How does a binder grip a surface where charged side chains, which are content in water, lie among a few greasy ones? That is the problem posed by the ribosome assembly RNA-binding protein YhbY from Gemmatimonadota, whose site combines a helix with neighboring loops and a strand edge. The binder is a nanobody, numbered sequentially along its chain. All structures and outcomes here are predictions, with no measured affinities behind them.

The target sequence: MTTSPTTGKERAQLRAEANRLTATVHVGHQGADDSAVRSLDDVLRTQELVKVSLSKNAETNPKELARQLAVSTRSEVVQVIGRTATFYRHNPKLKRKDGVRPRV

The starting nanobody: QVQLQESGGGLVEAGGSLRLSCLGSGLTSSIDVVGWFRQAPGKEREFVASIPWSSGSTNYADSVKGRFTISRDNAKNTVYLQMSSLKPEDTAVYYCAGADDEDRLVWGQGTQVTVSS

The two are predicted to dock like this:
């Protein structure tokens, strides 16, 4: 079941939150292979907002790599800065308080 | 607004082949990457394959490597999933999805593939 796309206001909030995150997933020189996809998917099951570091030896266009990862994990790219990318995926199983969307 | 529509599903015998199509419409020039997913009854939707719209590498789930091939025809705004050596375990609803230029996901409605033994 797909979720509704994030709004511009929600994305601005997600980018602000992403600035405080540390990368917890690392994508190697093989890019968005099955291992990278599974690693990101696993973290997204418990955290709605996840920052990823991208290897310098991977694709030279980090934005395209991030989009490939996002499609493969059913998530949205929030931000790409240098060789980091932050992803959002709504998880309805996570409890929320009063309109807080991301859970880090 | 980009819309995706899958087609080509059906009933096929084990060992057979089938080609799925994902047709994009609307602002299709804003989609950089298309992926295929599948969902069997009672299971979560799982990744099958992805292809960048321009350059870059295709990617496949381990369970379909060597049997499925993702490709595209940019003139027709269509992404294909060529499936061969089909197994009953490949039975699922197949979905295509893409990321638009605002990095939001767009999904198709799905096409049923049933592989009989």
């Amino acid at each position: 079941m797909t979720t509704s796309p994030t709004t511009g206001k929600e994305r601005a909030q997600l980018r602000a939150e992403a600035n405080r995150l540390t990368a917890t997933v690392h994508v190697g020189h093989q890019g968005a292979d099955d291992s990278a996809v599974r690693s990101l998917d696993d973290v997204l099951r418990t955290q709605e907002l996840v920052k990823v570091s991208l290897s310098k030896n991977a694709e030279t266009n980090p934005k395209e790599l991030a989009r490939q990862l996002a499609v493969s994990t059913r998530s949205e790219v929030v931000q790409v800065i240098g060789r980091t990318a932050t992803f959002y995926r709504h998880n309805p199983k996570l409890k929320r308080k009063d309109g807080v969307r991301p859970r880090v | 607004q980009v819309q995706l529509q899958e087609s080509g599903g059906g009933l096929v015998e084990a060992g057979g082949s089938l080609r799925l199509s994902c047709l994009g419409s609307g602002l299709t020039s804003s989609i950089d990457v298309v992926g295929w997913f599948r969902q069997a009854p009672g299971k979560e939707r799982e990744f099958v394959a992805s292809i960048p719209w321009s350059s870059g590498s295709t990617n496949y789930a381990d369970s379909v490597k060597g049997r499925f091939t993702i490709s595209r025809d940019n003139a027709k705004n269509t992404v294909y999933l060529q499936m061969s050596s089909l197994k009953p375990e490949d039975t699922a609803v197949y979905y295509c999805a893409g990321a638009d230029d605002e990095d939001r996901l767009v999904w198709g409605q799905g096409t049923q593939v049933t592989v009989s033994s």

Each variant adds mutations to the template, the best design so far, and is compared with it.

Which is predicted to bind more strongly, the starting template or a variant with D103K and R104G in CDR3? The template. Its D103 forms salt bridges with target R11 and R67, while its R104 rests against target P5. The variant has no reliable modelled pose. A lysine between two arginines plausibly repels them, but either mutation could be responsible.

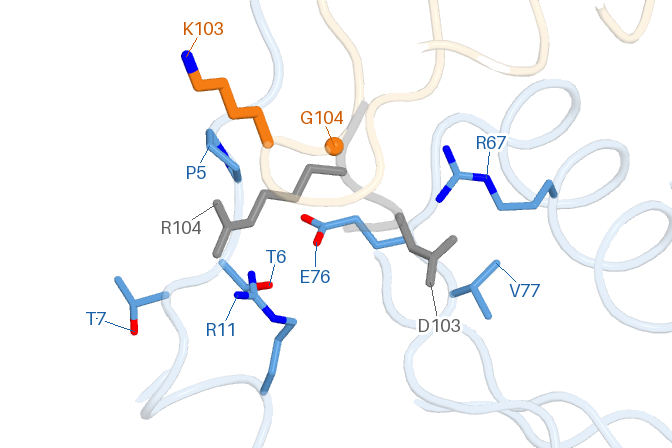
D103K and R104G near target P5, R11, R67 and V77, with old side chains in gray, new ones in orange and target residues in blue. In every panel, a dashed line is a polar contact in that particular model; the text counts only contacts that most of the models share.

Should P52I with T58A, both in CDR2, be kept or tossed? Kept: predicted binding improves, and this becomes the template. Proline only grazes target Q68, whereas isoleucine lies against target T60, E64 and Q68, whose carbon atoms offer a surface despite their polar tips. Position 58 makes no steady contact either way, so I52 is the likelier contributor, though the two are not separated.

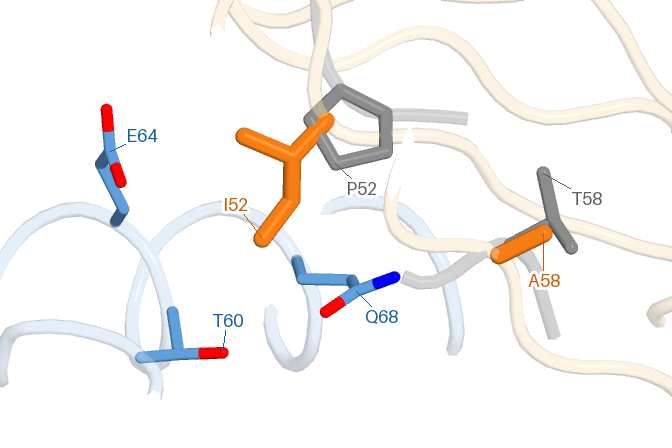
P52I and T58A, with target T60, E64 and Q68.

Would passing over D103G mean missing a better binder? No, predicted binding declines. Glycine makes a backbone-to-backbone hydrogen bond with target V77 on the strand, but gives up the salt bridge to target R67. Binder R104 also comes close to the like-charged target R11. The acid seems worth more than the new bond.

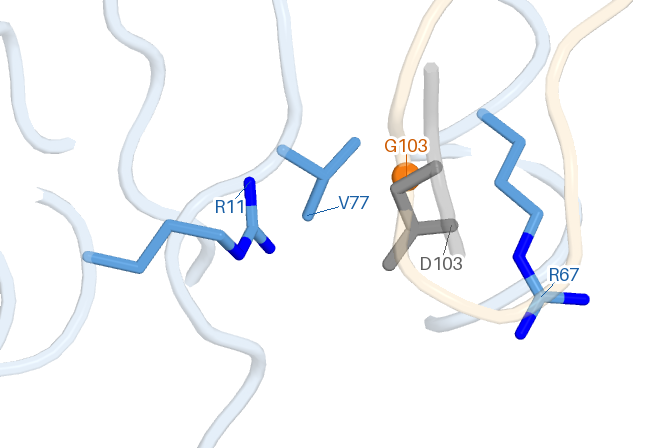
D103G, with target R11, R67 and V77.

How does S50Y in CDR2 with E102D in CDR3 rank against the template? The template is predicted to bind far more strongly. Tyrosine retains serine's hydrogen bond to target Q68 and reaches target A32, and D102 gains a backbone-mediated hydrogen bond to target R11. Yet binder I52 and S54 both lose target E64. The ring may be wedging CDR2 away, although this pair cannot prove it.

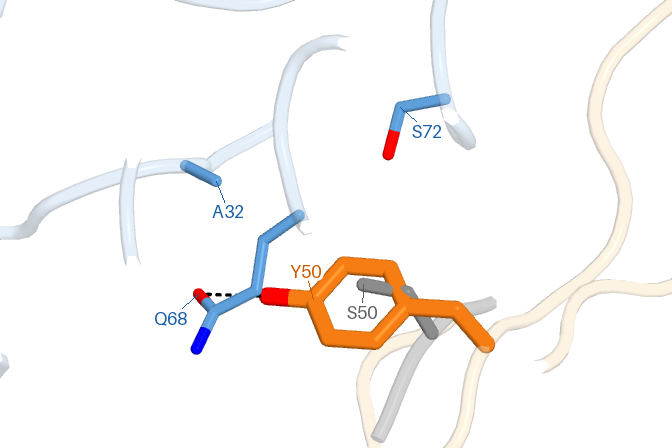
S50Y, with target A32, Q68 and S72.

Is N59V in CDR2 one to keep or to toss? Keep: modelled binding improves, and it joins the template. Asparagine hydrogen-bonds to target Q68 and the backbone of target A32. Valine sheds both bonds and nestles against A32, D33 and Q68. Meanwhile binder S57 gains a backbone hydrogen bond with Q68, and binder D62 a salt bridge with target R38. Perhaps valine lets the surrounding surface settle better.

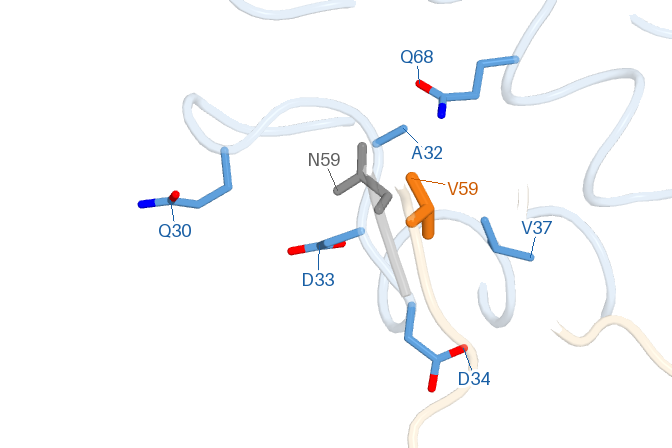
N59V, with target A32, D33, V37 and Q68.

If E102D on its own is dropped, is a better binder lost? No, it is predicted to bind about the same. Both acids barely reach target R11, so shortening the side chain changes little. This points to S50Y as the likely trouble in the earlier pair.

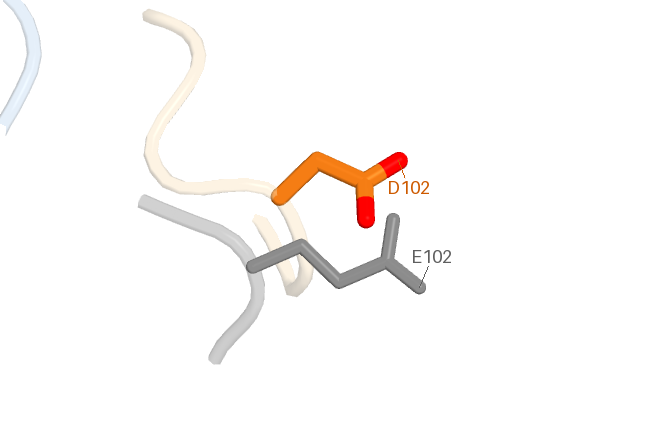
E102D, with no target residue near enough to be drawn.

Which ranks higher now that V59 is in place, the template or D103G? The template has the stronger predicted binding. Here D103 bridges both target R11 and R67, and glycine again offers a backbone bond to target V77 in exchange. The repeat supports the value of an acid between these arginines.

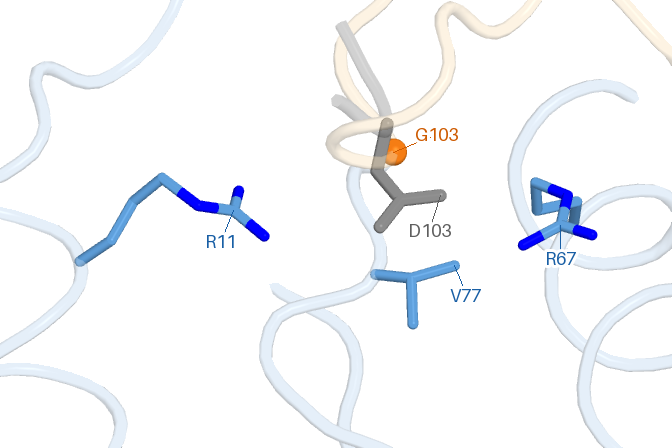
D103G, with target R11, R67 and V77.

Keep or toss G35R in CDR1 together with S50K? Toss: predicted binding is far worse. In the template, G35 just brushes target V71, and S50 hydrogen-bonds to target Q68 and S72. The variant yields no trustworthy pose. Two long, charged side chains probably cannot fit where such small ones face the helix, though their separate effects are unknown.

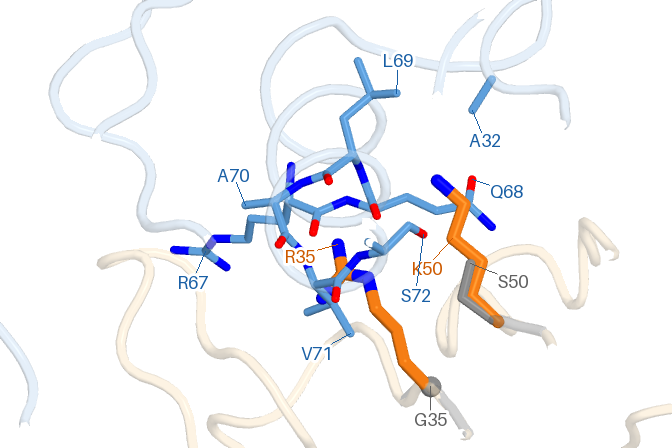
G35R and S50K laid onto the template's pose, with target R67, Q68, V71 and S72.

Would skipping D101E in CDR3 cost a better binder? No, predicted binding is about equal, and the template stays. D101 has a backbone-mediated hydrogen bond with target R67, while glutamate makes no steady contact. The salt bridge from binder D62 to target R38 also disappears, so neither interaction looks essential.

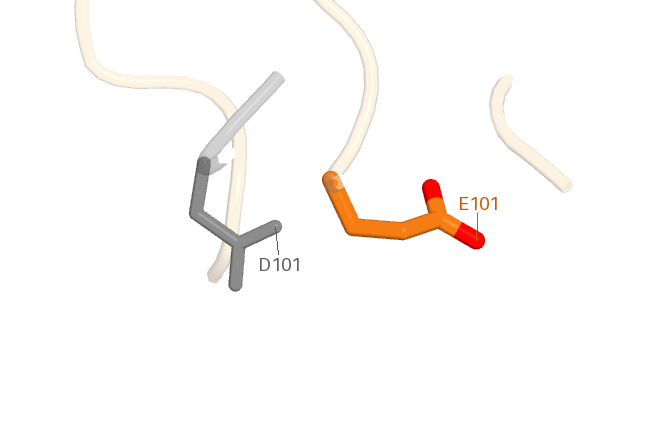
D101E, with the old binder laid onto the new pose and no target residue near enough to be drawn.

Does S50N or the template hold the target more tightly? The template, by prediction. Asparagine keeps the hydrogen bonds to target Q68 and S72 and even leans on Q68, but binder S57 and V59 lose hold of that glutamine, and binder D62 loses target R38. Even a modest enlargement seems to unsettle the neighbors.

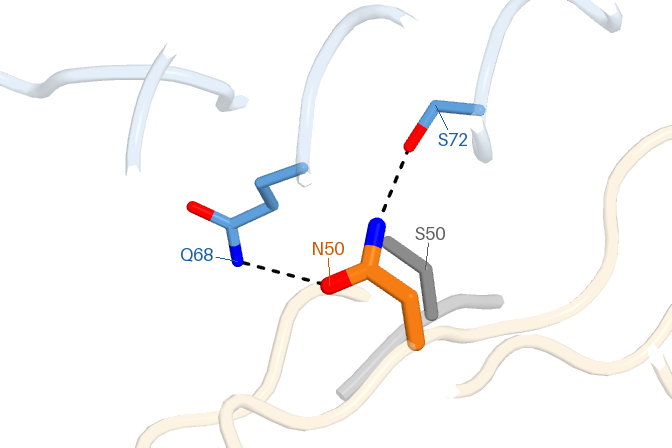
S50N, with target Q68 and S72.

Is I52L with D101I worth keeping? It makes no real difference to predicted binding, so the template is unchanged. Leucine covers target E64 and Q68 as isoleucine does, while I101 loses the hydrogen bond to target R67 and hardly reaches it. Unless the effects cancel, position 52 accepts either aliphatic shape and position 101 needs no acid.

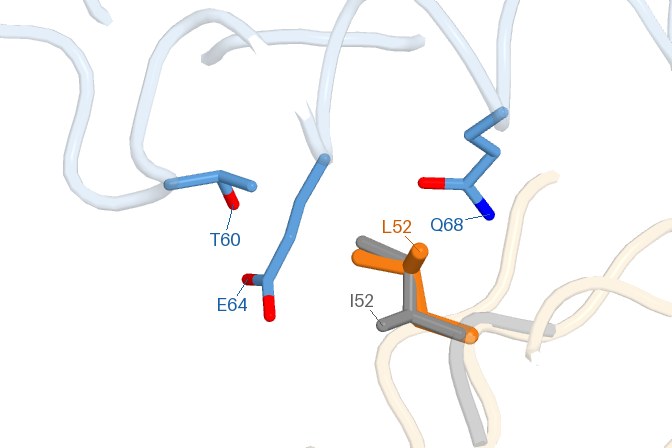
I52L, with target T60, E64 and Q68.

Would leaving out D103Y with L105W, both in CDR3, mean overlooking a better binder? No, predicted binding falls sharply. Tyrosine lies against target R11, R67 and V77 without the salt bridges. Tryptophan extends leucine's contact with target V71 and R74 to A70 and S75, but binder F47, S50 and V59 each lose a contact. Lost charge pairing, excess bulk or both may outweigh the added surface.

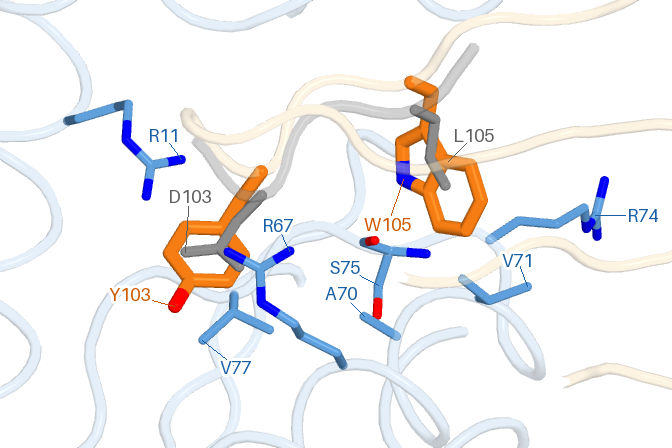
D103Y and L105W, with target R11, R67, V71, R74, S75 and V77.

Which comes out ahead, V59Q or the template? Neither; their predicted binding looks equivalent, and valine stays. Glutamine keeps contact with target A32 and D33 and bonds to the backbone of target Q30, while hydrogen bonds from binder S50 to target S72 and binder S57 to target Q68 vanish. Since a polar residue matches valine, greasiness alone cannot explain valine's advantage over asparagine.

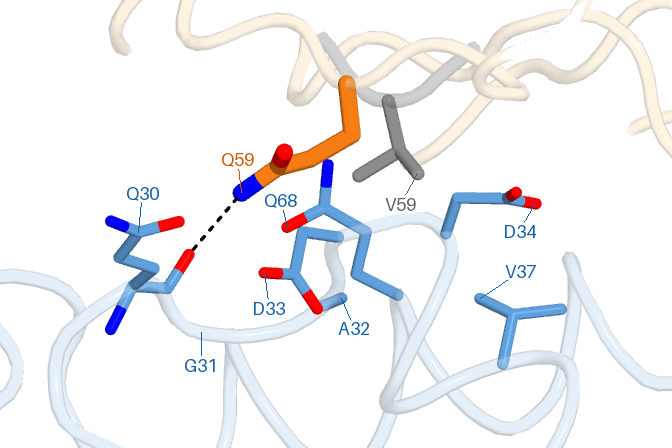
V59Q, with target Q30, A32, D33 and Q68.

Should R104W be kept or tossed? Tossed: modelled binding worsens. Arginine and tryptophan both rest against target P5, in a loop near the start of the chain, so the contacts do not explain the decline.

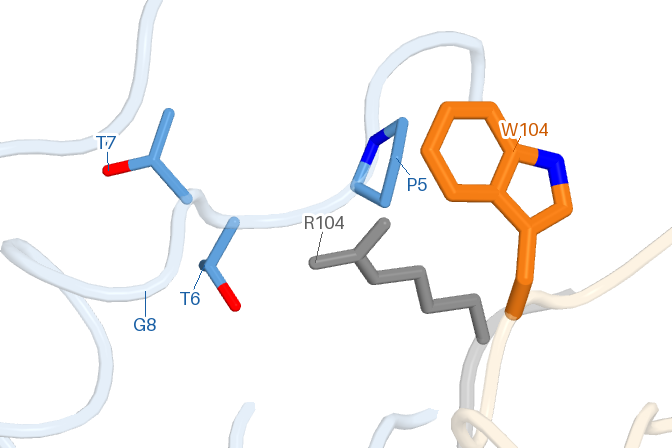
R104W, with target P5, T6, T7 and G8.

Is a better binder missed by setting aside V33M in CDR1 with V59K? No, predicted binding is much weaker. The template's V33 sits against target R67, Q68 and V71, and its V59 against target A32 and D33. The variant has no dependable pose. Methionine may crowd the helix, or lysine may fit poorly by the loop; the pair cannot tell us which.

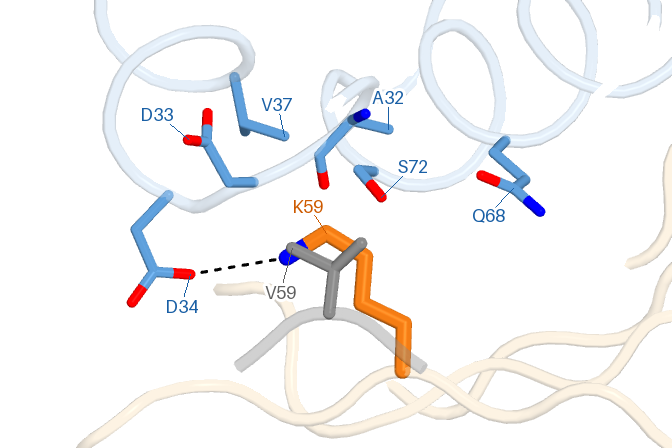
V59K, with target A32, D33, D34 and Q68.

Where does S50E stand relative to the template? Far behind in predicted binding. Serine bonds to target Q68 and S72, whereas glutamate leaves no convincing pose. It would probably bury a charge against neutral partners, and like every other replacement tried here it is larger than serine.

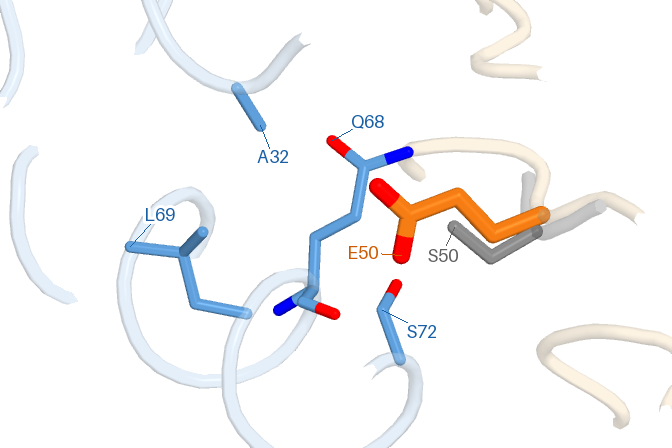
S50E laid onto the template's pose, with target A32, Q68, L69 and S72.

Does V33A merit keeping or tossing? Keeping: predicted binding improves, and it enters the template. Alanine still touches target R67 and Q68 but no longer V71, and binder V59 loses Q68. These losses do not explain a gain, though a smaller side chain may sit more comfortably against the helix.

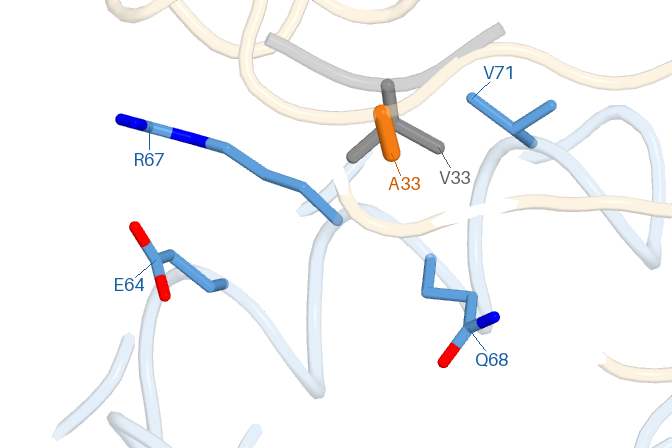
V33A, with target E64, R67, Q68 and V71.

Would discarding V59N with R104P forfeit a better binder? No, predicted binding drops steeply. In the template, V59 meets target A32 and D33 and R104 meets target P5, but the variant cannot be placed with confidence. Asparagine has already trailed valine, and proline may distort CDR3 right beside D103.

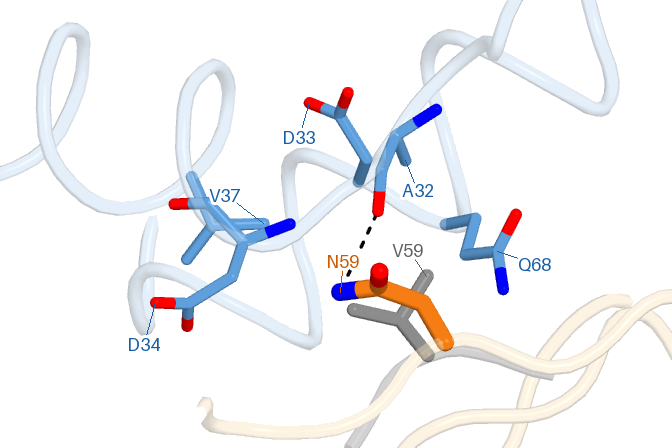
V59N, with target A32, D33, D34 and Q68.

Which is favored, the template or V59N with D103G? The template is expected to bind more strongly. Asparagine still touches target A32 and D33, but glycine again trades the salt bridges with target R11 and R67 for a backbone bond to V77, and binder R104 approaches R11. Each residue has fared worse in a single comparison, so both may contribute.

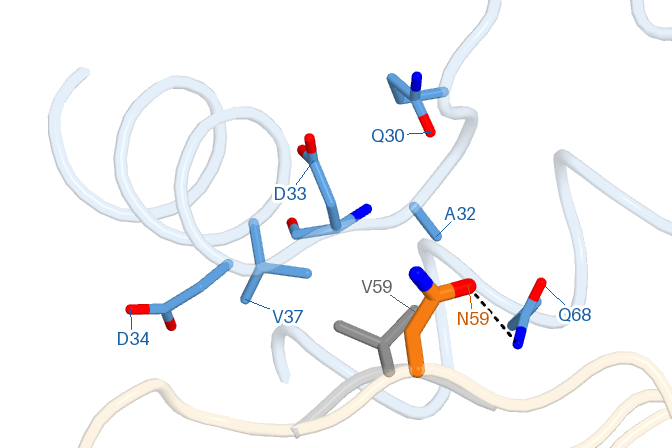
V59N, with target Q30, A32, D33 and Q68.

The best design overall carries V33A, P52I, T58A and N59V. Its modelled interface is confident, and it is predicted to bind far better than the start.

Its sequence: QVQLQESGGGLVEAGGSLRLSCLGSGLTSSIDAVGWFRQAPGKEREFVASIIWSSGSAVYADSVKGRFTISRDNAKNTVYLQMSSLKPEDTAVYYCAGADDEDRLVWGQGTQVTVSS

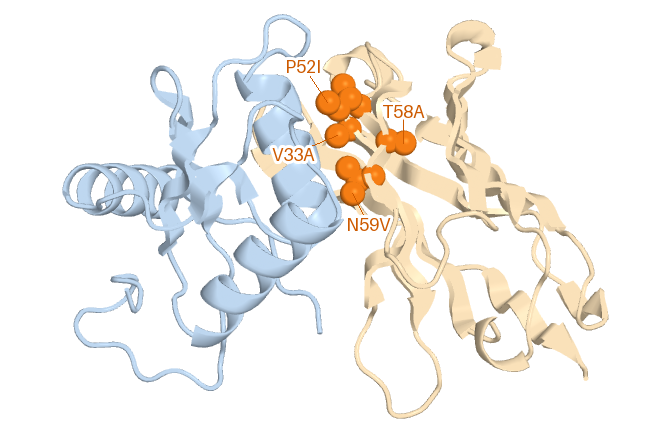
The final complex, with the target in pale blue, the binder in pale orange and side chains that differ from the start as orange spheres.

So what does this target want? The predictions favor a close fit along the helix running through target E64, R67, Q68, V71 and S72. On the binder, that means a small alanine at 33, a serine at 50 to hydrogen-bond with Q68 and S72, and isoleucine, or apparently leucine, at 52 over E64 and Q68. Valine or glutamine at 59 suits the target loop at A32 and D33, and aspartate at 103 pairs with target R11 and R67. Binder F37, F47 and L105 cover the patch around target V71, S72 and R74, and binder D32 and E44 pair with target R67 and R45, though none of these binder residues is varied alone.

Binder positions 101 and 102 look tolerant of the changes tried. The predictions argue against enlarging or charging position 50, removing the acid at 103, returning to asparagine at 59 or putting tryptophan at 104. Here, a side chain that makes more contacts often fares worse than one that leaves its neighbors undisturbed.